The target is a DnaA N-terminal domain-containing protein from the Bacteria candidate phyla.

Target sequence: MNSEELWQAVLAQLQLSLSPASFTTWFKNTKISSLEKNTAIISVPNSFVKEWLEQKYTKTILKILHSLNEDIKEIRYEIKSVKKEEKSRETLLF

Starting nanobody, numbered sequentially along the chain: QVQLQESGGGLVQAGGSLRLSCAASGNISSDDARGWYRQAPGKEREFVAAIDFEGDTLYADSVKGRFTISRDNAKNTVYLQMNSLKPEDTAVYYCASDAGRYWGQGTQVTVSS

The two are predicted to dock like this:
């Protein structure tokens, strides 16, 4: 199962247990960006979503991921670049 | 489109309290999740607190027990009650809505020693 298929399976399980609003709020525009031997790196749209998923959903996500691929033991989050202007001072990502 | 207006910032002595408000107007989503971030001079913007549309909350470790986020859905307003303020809390405080899609212009909080 490639990383895209794996993440779709995780999202499908989350969607069964979350309200449509909660699912959209927290999981829209998320994906597995890298699948290491023991670590899934999840791409999220901004720091607000990163903070919430990291604190509220990490255990749930990891449980589902591990059930689908027993080698996965941890999750890390990275922010997908929303604006490349982050390095050029004044940015909308502020 | 959503417009956010922060208010309630100011100068306060260490140990004091302030209450920040973030009023939202425009086409506000029913799944609106709100938060507060802050940025001190020369530092990266950092997370402070968040509240989802159901009232579940999250706090940065540096403010737990001192800050309380709450919401009044009838007024489309989110509050940050800041108690036991420290000089380290000095920053511009930004409100975010729709899980980080919209941001306010910020309100200055200055805590003097």
């Amino acid at each position: 199962m490639n990383s895209e298929e794996l993440w779709q399976a995780v999202l499908a399980q989350l969607q069964l247990s979350l309200s449509p609003a909660s699912f959209t709020t927290w999981f829209k525009n998320t994906k597995i960006s890298s699948l290491e031997k023991n670590t899934a790196i999840i791409s999220v749209p901004n720091s607000f979503v990163k903070e919430w998923l990291e604190q509220k959903y990490t255990k749930t996500i990891l449980k589902i991921l591990h059930s689908l691929n027993e080698d996965i033991k941890e999750i890390r989050y990275e922010i997908k670049s929303v604006k490349k202007e982050e390095k050029s001072r004044e940015t909308l990502l502020f | 489109q959503v417009q956010l207006q922060e208010s309630g910032g100011g100068l306060v002595q260490a140990g004091g309290s302030l209450r920040l408000s973030c009023a939202a107007s425009g086409n506000i989503s029913s799944d609106d999740a709100r938060g507060w971030y802050r940025q001190a001079p020369g530092k990266e913007r950092e997370f402070v607190a968040a509240i989802d549309f159901e009232g579940d909350t999250l706090y940065a470790d540096s403010v737990k027990g001192r800050f309380t986020i709450s919401r009044d859905n009838a007024k489309n307003t989110v509050y940050l009650q800041m108690n036991s303020l420290k000089p380290e809390d000095t920053a511009v405080y930004y409100c975010a809505s729709d899980a980080g899609r919209y941001w306010g212009q910020g309100t200055q909080v200055t805590v003097s020693s």

All structures and binding effects described here are predicted by computer, and none has been measured in the lab.

## Trial 1: D56Y/A99L

Would D56Y/A99L leave the nanobody binding any differently from its parent, the starting design?

Result: Yes, far more weakly, according to the prediction.

In the parent, D56 in CDR2 forms a salt bridge with target K56, while A99 in CDR3 rests against target W26 and F48. The variant cannot be placed reliably on the target. Lost charge pairing or crowding by leucine could be responsible, but the two replacements cannot be separated. The parent stays.

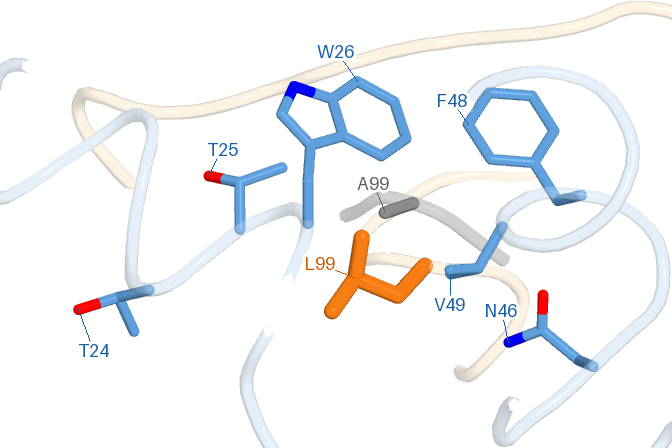
A99L near target W26, N46 and F48, with the variant laid onto the parent's pose; in close-ups, the old side chain is gray, the new one orange and the target blue. Each close-up shows one of several predicted models, with close polar atoms joined by dashes; the text follows the consensus of the predictions, so the two can differ.

## Trial 2: A33Y

Does A33Y improve recognition of the target?

Result: No, predicted recognition worsens sharply.

The binder's A33, in CDR1, sets its methyl group against the rings of target W26 and F48. With tyrosine there, no convincing binding arrangement emerges. An aromatic partner might seem natural for those rings, but there is probably no room for one. Alanine stays.

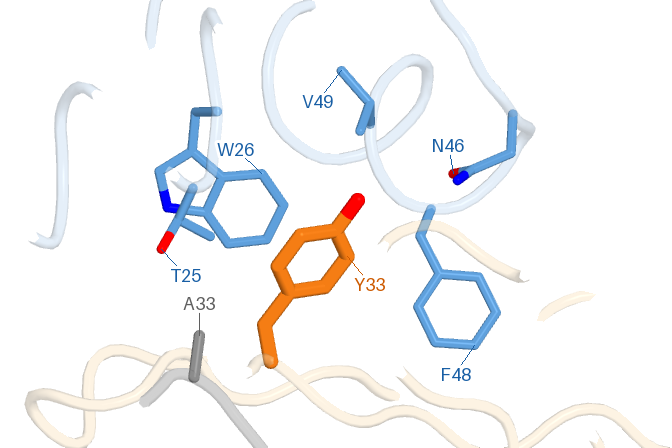
A33Y beside target T25, W26 and F48.

## Trial 3: A50Y

Would A50Y be a gain or a loss for binding?

Result: A predicted loss.

The binder's A50, in CDR2, lies against target F48 and W52. Tyrosine keeps those contacts and also reaches target E51, yet the design fares worse and is dropped. The larger side chain may keep the surrounding surfaces from settling together.

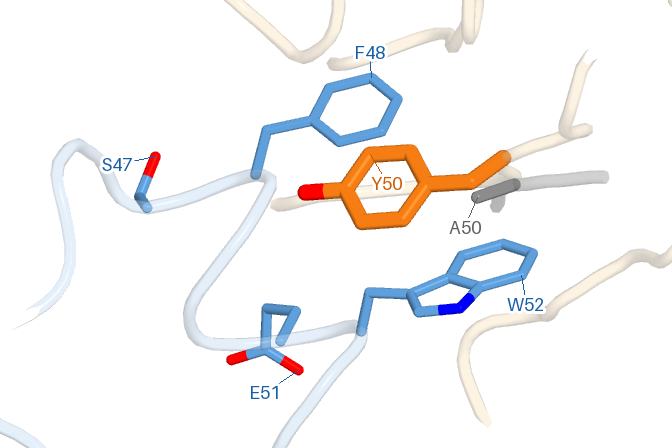
A50Y with target F48, E51 and W52.

## Trial 4: D31Q

Would D31Q strengthen the binder's grip?

Result: Yes, the modelled grip is stronger.

The binder's D31, in CDR1, touches target A21 and hydrogen-bonds to target T25. Glutamine gives up those interactions and instead lies along target T24 and T25. A longer, neutral side chain may suit this uncharged patch, although the contacts alone do not explain the gain. The D31Q design becomes the parent.

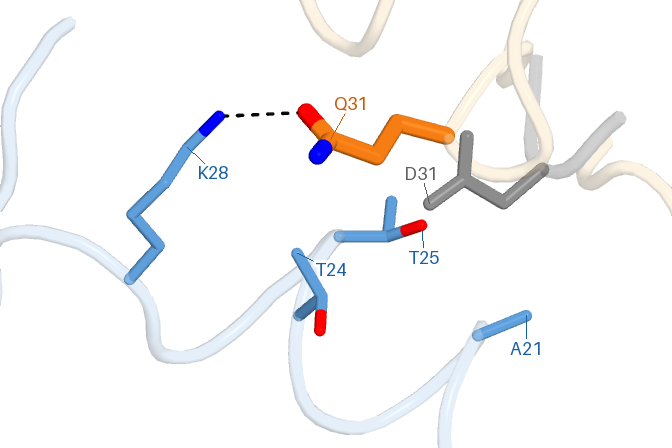
D31Q near target A21, T24 and T25.

## Trial 5: Y102R

Would Y102R change how the nanobody binds compared with the new parent?

Result: No, predicted binding is essentially the same.

Neither tyrosine nor arginine at this CDR3 position holds a lasting contact with the target, which probably explains the tolerance. Elsewhere, binder Q31 trades target T24 and T25 for A21, hinting that its contacts are loosely held. The parent is kept.

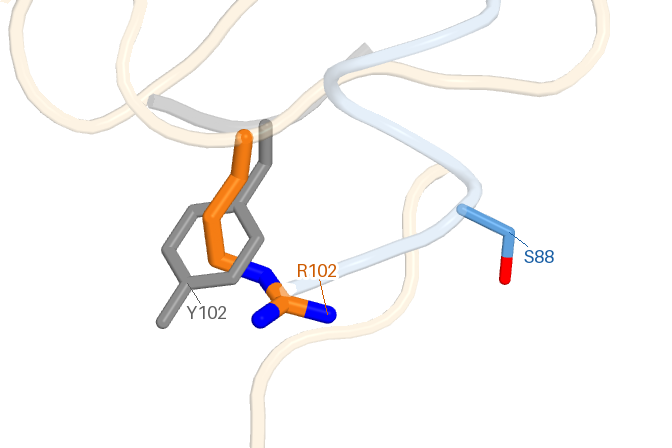
Y102R with target S88.

## Trial 6: G100S

Does G100S give better recognition of the target?

Result: No, recognition is predicted to be much worse.

The binder's G100, in CDR3, only grazes target N46 and F48, and serine makes no consistent contact. Binder A96 also loses target F48, and Q31 loses target T24 and T25. Glycine allows backbone angles that other residues resist, so it may be needed to shape the loop. It stays.

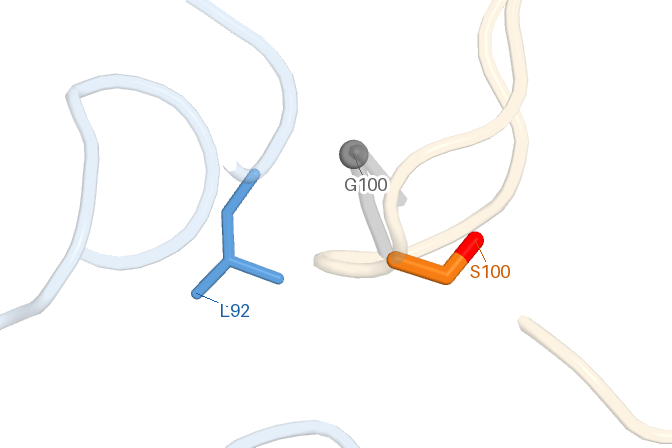
G100S with target L92, the old binder laid onto the new pose.

## Trial 7: R34E/F53H

Would R34E/F53H be a gain or a loss?

Result: Neither, in the prediction.

Binder position 34, in CDR1, just brushes target F48 with either charge. In CDR2, F53 has no stable contact in this parent, whereas histidine reaches target A21 and S22. Binder A99 gains target F48 while Q31 slips off target T24 and T25. The replacements may each matter little, or they may cancel. Neither is carried forward.

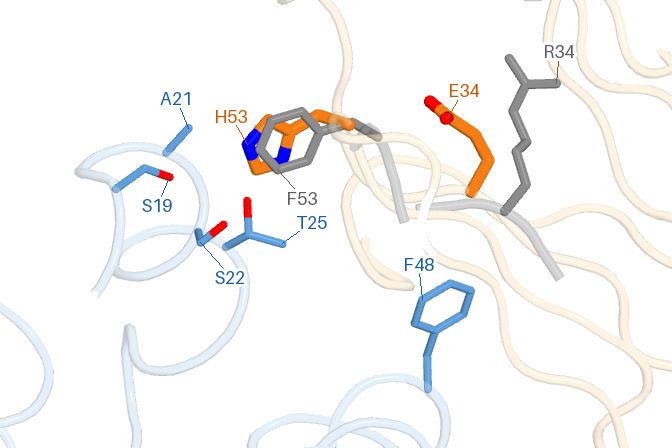
R34E/F53H with target A21, S22 and F48.

## Trial 8: A33K

Would A33K tighten the hold on the target?

Result: No, the computed hold is far weaker.

Lysine replaces the methyl group facing target W26 and F48, and the binder no longer finds a dependable position. Lysine can interact favorably with aromatic rings, but here its length and charge seem hard to accommodate. The parent stands.

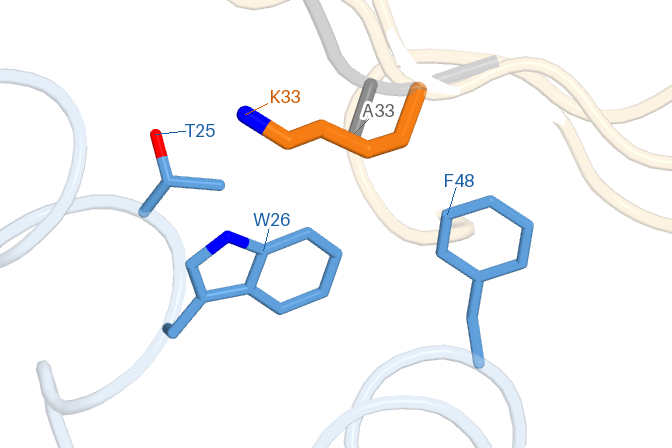
A33K beside target T25, W26 and F48.

## Trial 9: D56G

Would the nanobody bind any differently with D56G?

Result: Yes, it is expected to bind more weakly.

The parent's D56 leans on target W52 and pairs with target K56. Glycine loses the salt bridge and keeps only a faint touch on the tryptophan. This suggests that the aspartate contributes through its charge, its packing or both, and it is retained.

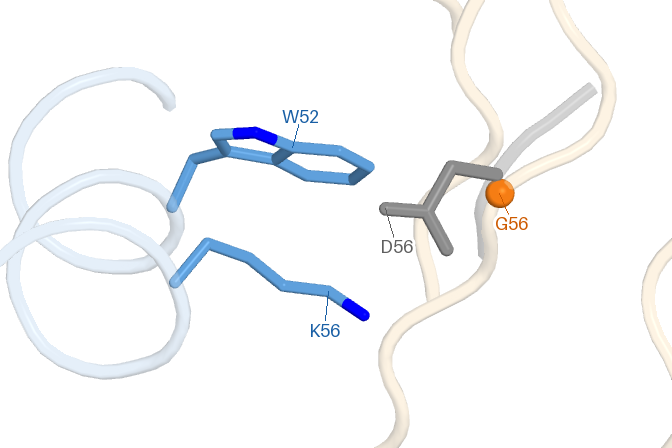
D56G with target W52 and K56.

## Trial 10: I51M

Does I51M improve recognition?

Result: No, modelled recognition declines.

At this CDR2 position, isoleucine and methionine alike make only marginal contact with target W52, so direct contacts do not account for the decline. Isoleucine may be better at supporting the strand that carries its neighbors, A50 and D52, to the target. The replacement is dropped.

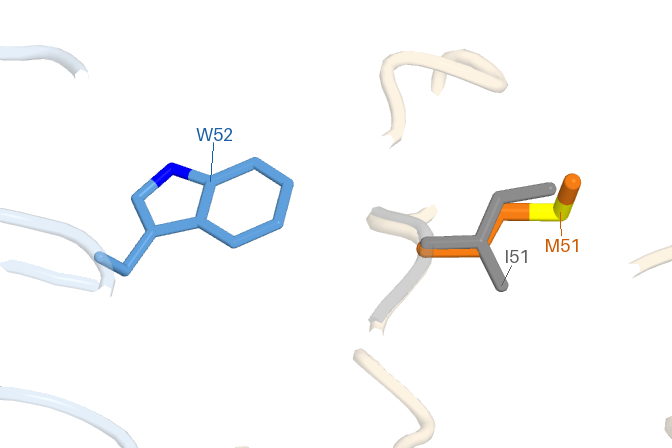
I51M near target W52.

## Trial 11: A33V

Is A33V a gain or a loss for binding?

Result: A large predicted loss.

Valine meets target W26 and F48 just as alanine does. Around it, binder F53 gains target T25, Q31 shifts to target A21, and D56 loses target W52. Even this modest added bulk may disturb the fit, despite keeping the same partners. Alanine remains.

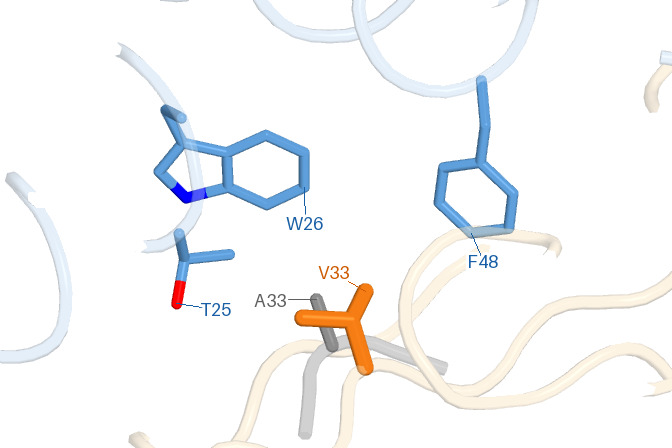
A33V against target T25, W26 and F48.

## Trial 12: F53W/L58Y

Would F53W/L58Y strengthen the grip?

Result: No, the predicted grip weakens greatly.

In CDR2, tryptophan at 53 reaches target A21, S22 and T25, where phenylalanine had no firm contact. But L58 nestles among target E51, W52, Q55 and K56, and tyrosine keeps only Q55. Losing that leucine packing is a plausible cause, though neither replacement is tested alone. Both are discarded.

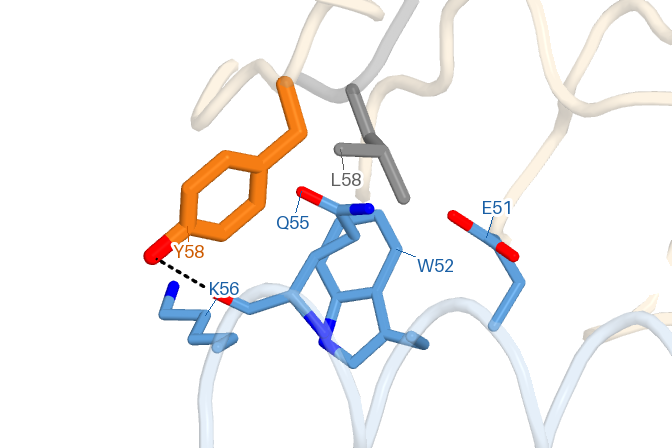
L58Y with target E51, W52, Q55 and K56.

## Trial 13: D98V

Would D98V leave the nanobody binding differently from the parent?

Result: Yes, more strongly in the model.

The binder's D98, in CDR3, has no regular target partner. Valine fits against target T25, W26 and F48, with a backbone hydrogen bond to target N46. The pose shifts: binder F47 gains target F48 and D52 gains target W26, while A33 loses target F48 and Q31 loses target T24 and T25.

A compact hydrophobic group can probably be buried against these rings far more easily than a carboxylate, which prefers water. The parent now carries D31Q/D98V.

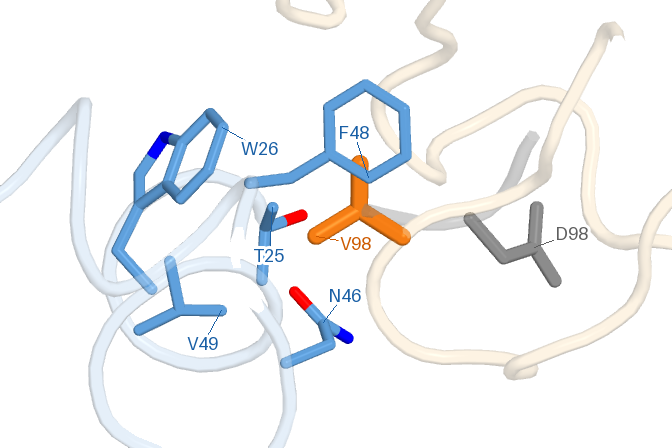
D98V with target T25, W26, N46 and F48.

## Trial 14: A33S

Does A33S improve recognition of the target?

Result: No, computed recognition falls steeply.

The parent's A33 still rests on target W26. Serine loses that contact and merely skims target T25. Because serine is close to alanine in size, the position seems to need nonpolar character as well as a small side chain. The parent is unchanged.

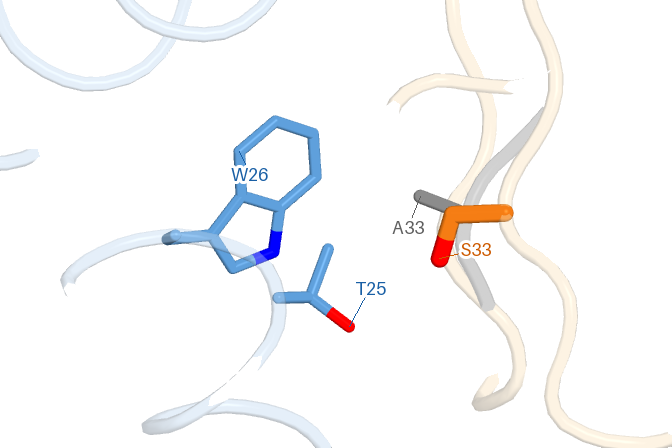
A33S near target T25 and W26.

## Trial 15: A50Q

Would A50Q count as a gain or a loss?

Result: A heavy loss, by the prediction.

In this parent, A50 touches target W52. Glutamine keeps that contact, reaches target F48 and hydrogen-bonds to its backbone. Meanwhile, binder F47 loses target F48 and binder W103 gains it. As with tyrosine, extra bulk may disrupt the fit more than new contacts can repay. Alanine is kept.

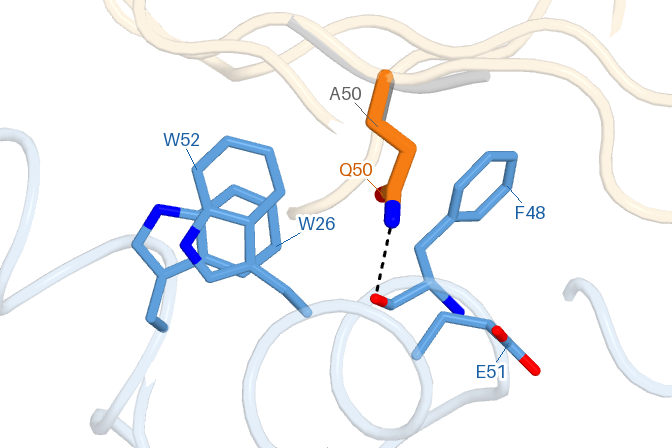
A50Q with target F48, E51 and W52.

## Trial 16: D52E/R101G

Would D52E/R101G give a firmer grip?

Result: Yes, predicted binding strengthens.

The binder's D52, in CDR2, lies against target W26 and W52. The longer glutamate keeps both and adds hydrogen bonds to target S22 and W26, while binder E54 loses its bond to S22. In CDR3, R101 has only glancing contacts, including target N46, E90 and T91, and glycine has no persistent ones. Binder framework residue R45 gains a hydrogen bond to the backbone of target T91.

Glutamate's reach may help, as may the room freed by removing arginine, but the credit belongs to the pair. Both join the parent.

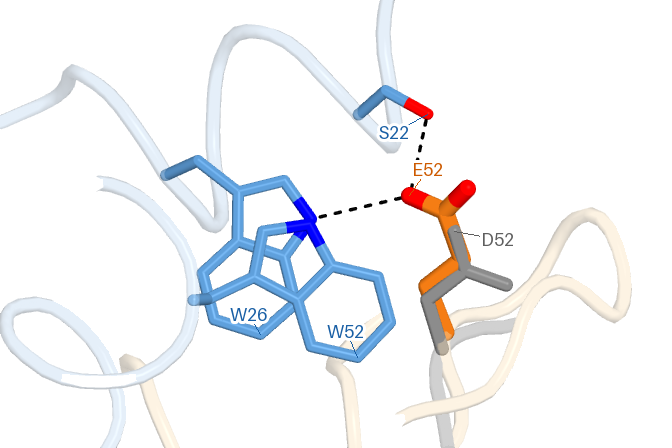
D52E with target S22, W26 and W52.

## Trial 17: A33I

Would A33I make any difference to binding?

Result: Yes, binding is predicted to be far weaker.

The parent's A33 sits against target T25 and W26. With isoleucine, the binder has no well-defined placement. As with valine, a branched side chain appears too bulky here, however hydrophobic it is. The parent stays.

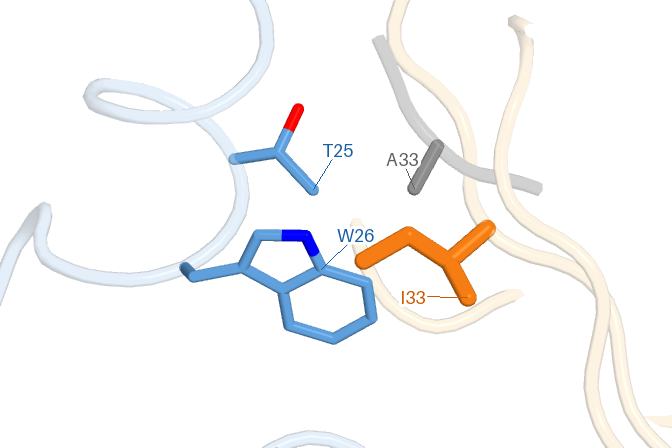
A33I beside target T25 and W26.

## The resulting design

The best design overall carries D31Q/D52E/D98V/R101G. It is predicted to bind far better than the starting nanobody, with a confidently modelled interface.

Final sequence: QVQLQESGGGLVQAGGSLRLSCAASGNISSQDARGWYRQAPGKEREFVAAIEFEGDTLYADSVKGRFTISRDNAKNTVYLQMNSLKPEDTAVYYCASVAGGYWGQGTQVTVSS

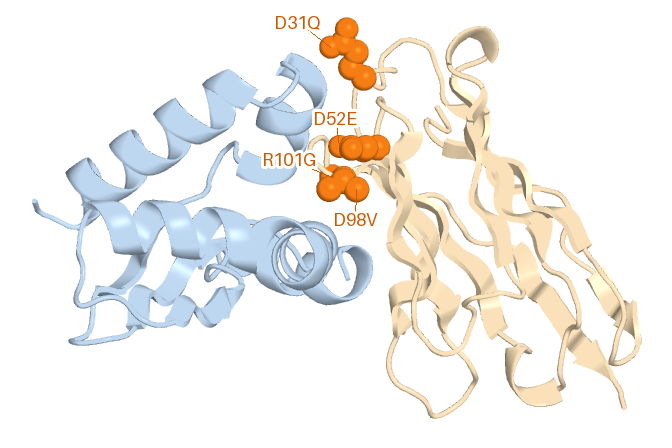
The final complex, with the target in pale blue, the binder in pale orange and side chains that differ from the start as orange spheres.

## What this target wants

The predictions favor a close, largely nonpolar fit around target W26, F48 and W52. A compact hydrophobic residue at binder position 98 serves this patch well, with valine covering target T25, W26 and F48. Positions 33 and 50 favor alanine: every alternative tried fares worse, including those that add contacts.

Along CDR2, the favored arrangement has an acidic D56 facing target K56, and L58 lying among target E51, W52, Q55 and K56. E52 hydrogen-bonds to target S22 and W26, though its predicted benefit is seen only together with R101G. In CDR1, neutral glutamine is favored over aspartate at 31, although it holds no steady contact in the final model.

The binder's framework completes the modelled interface. Aromatic Y37, F47 and W103 gather around target F48, while R45 and W103 engage the target's tail from T91 to F94. These positions are not varied, so their side-chain preferences remain untested.

The predictions argue against adding bulk at binder positions 33 or 50, adding polarity at 33, or removing the side chain at 56. They also favor keeping I51 and G100, which hardly meet the target but may hold the binding loops in shape.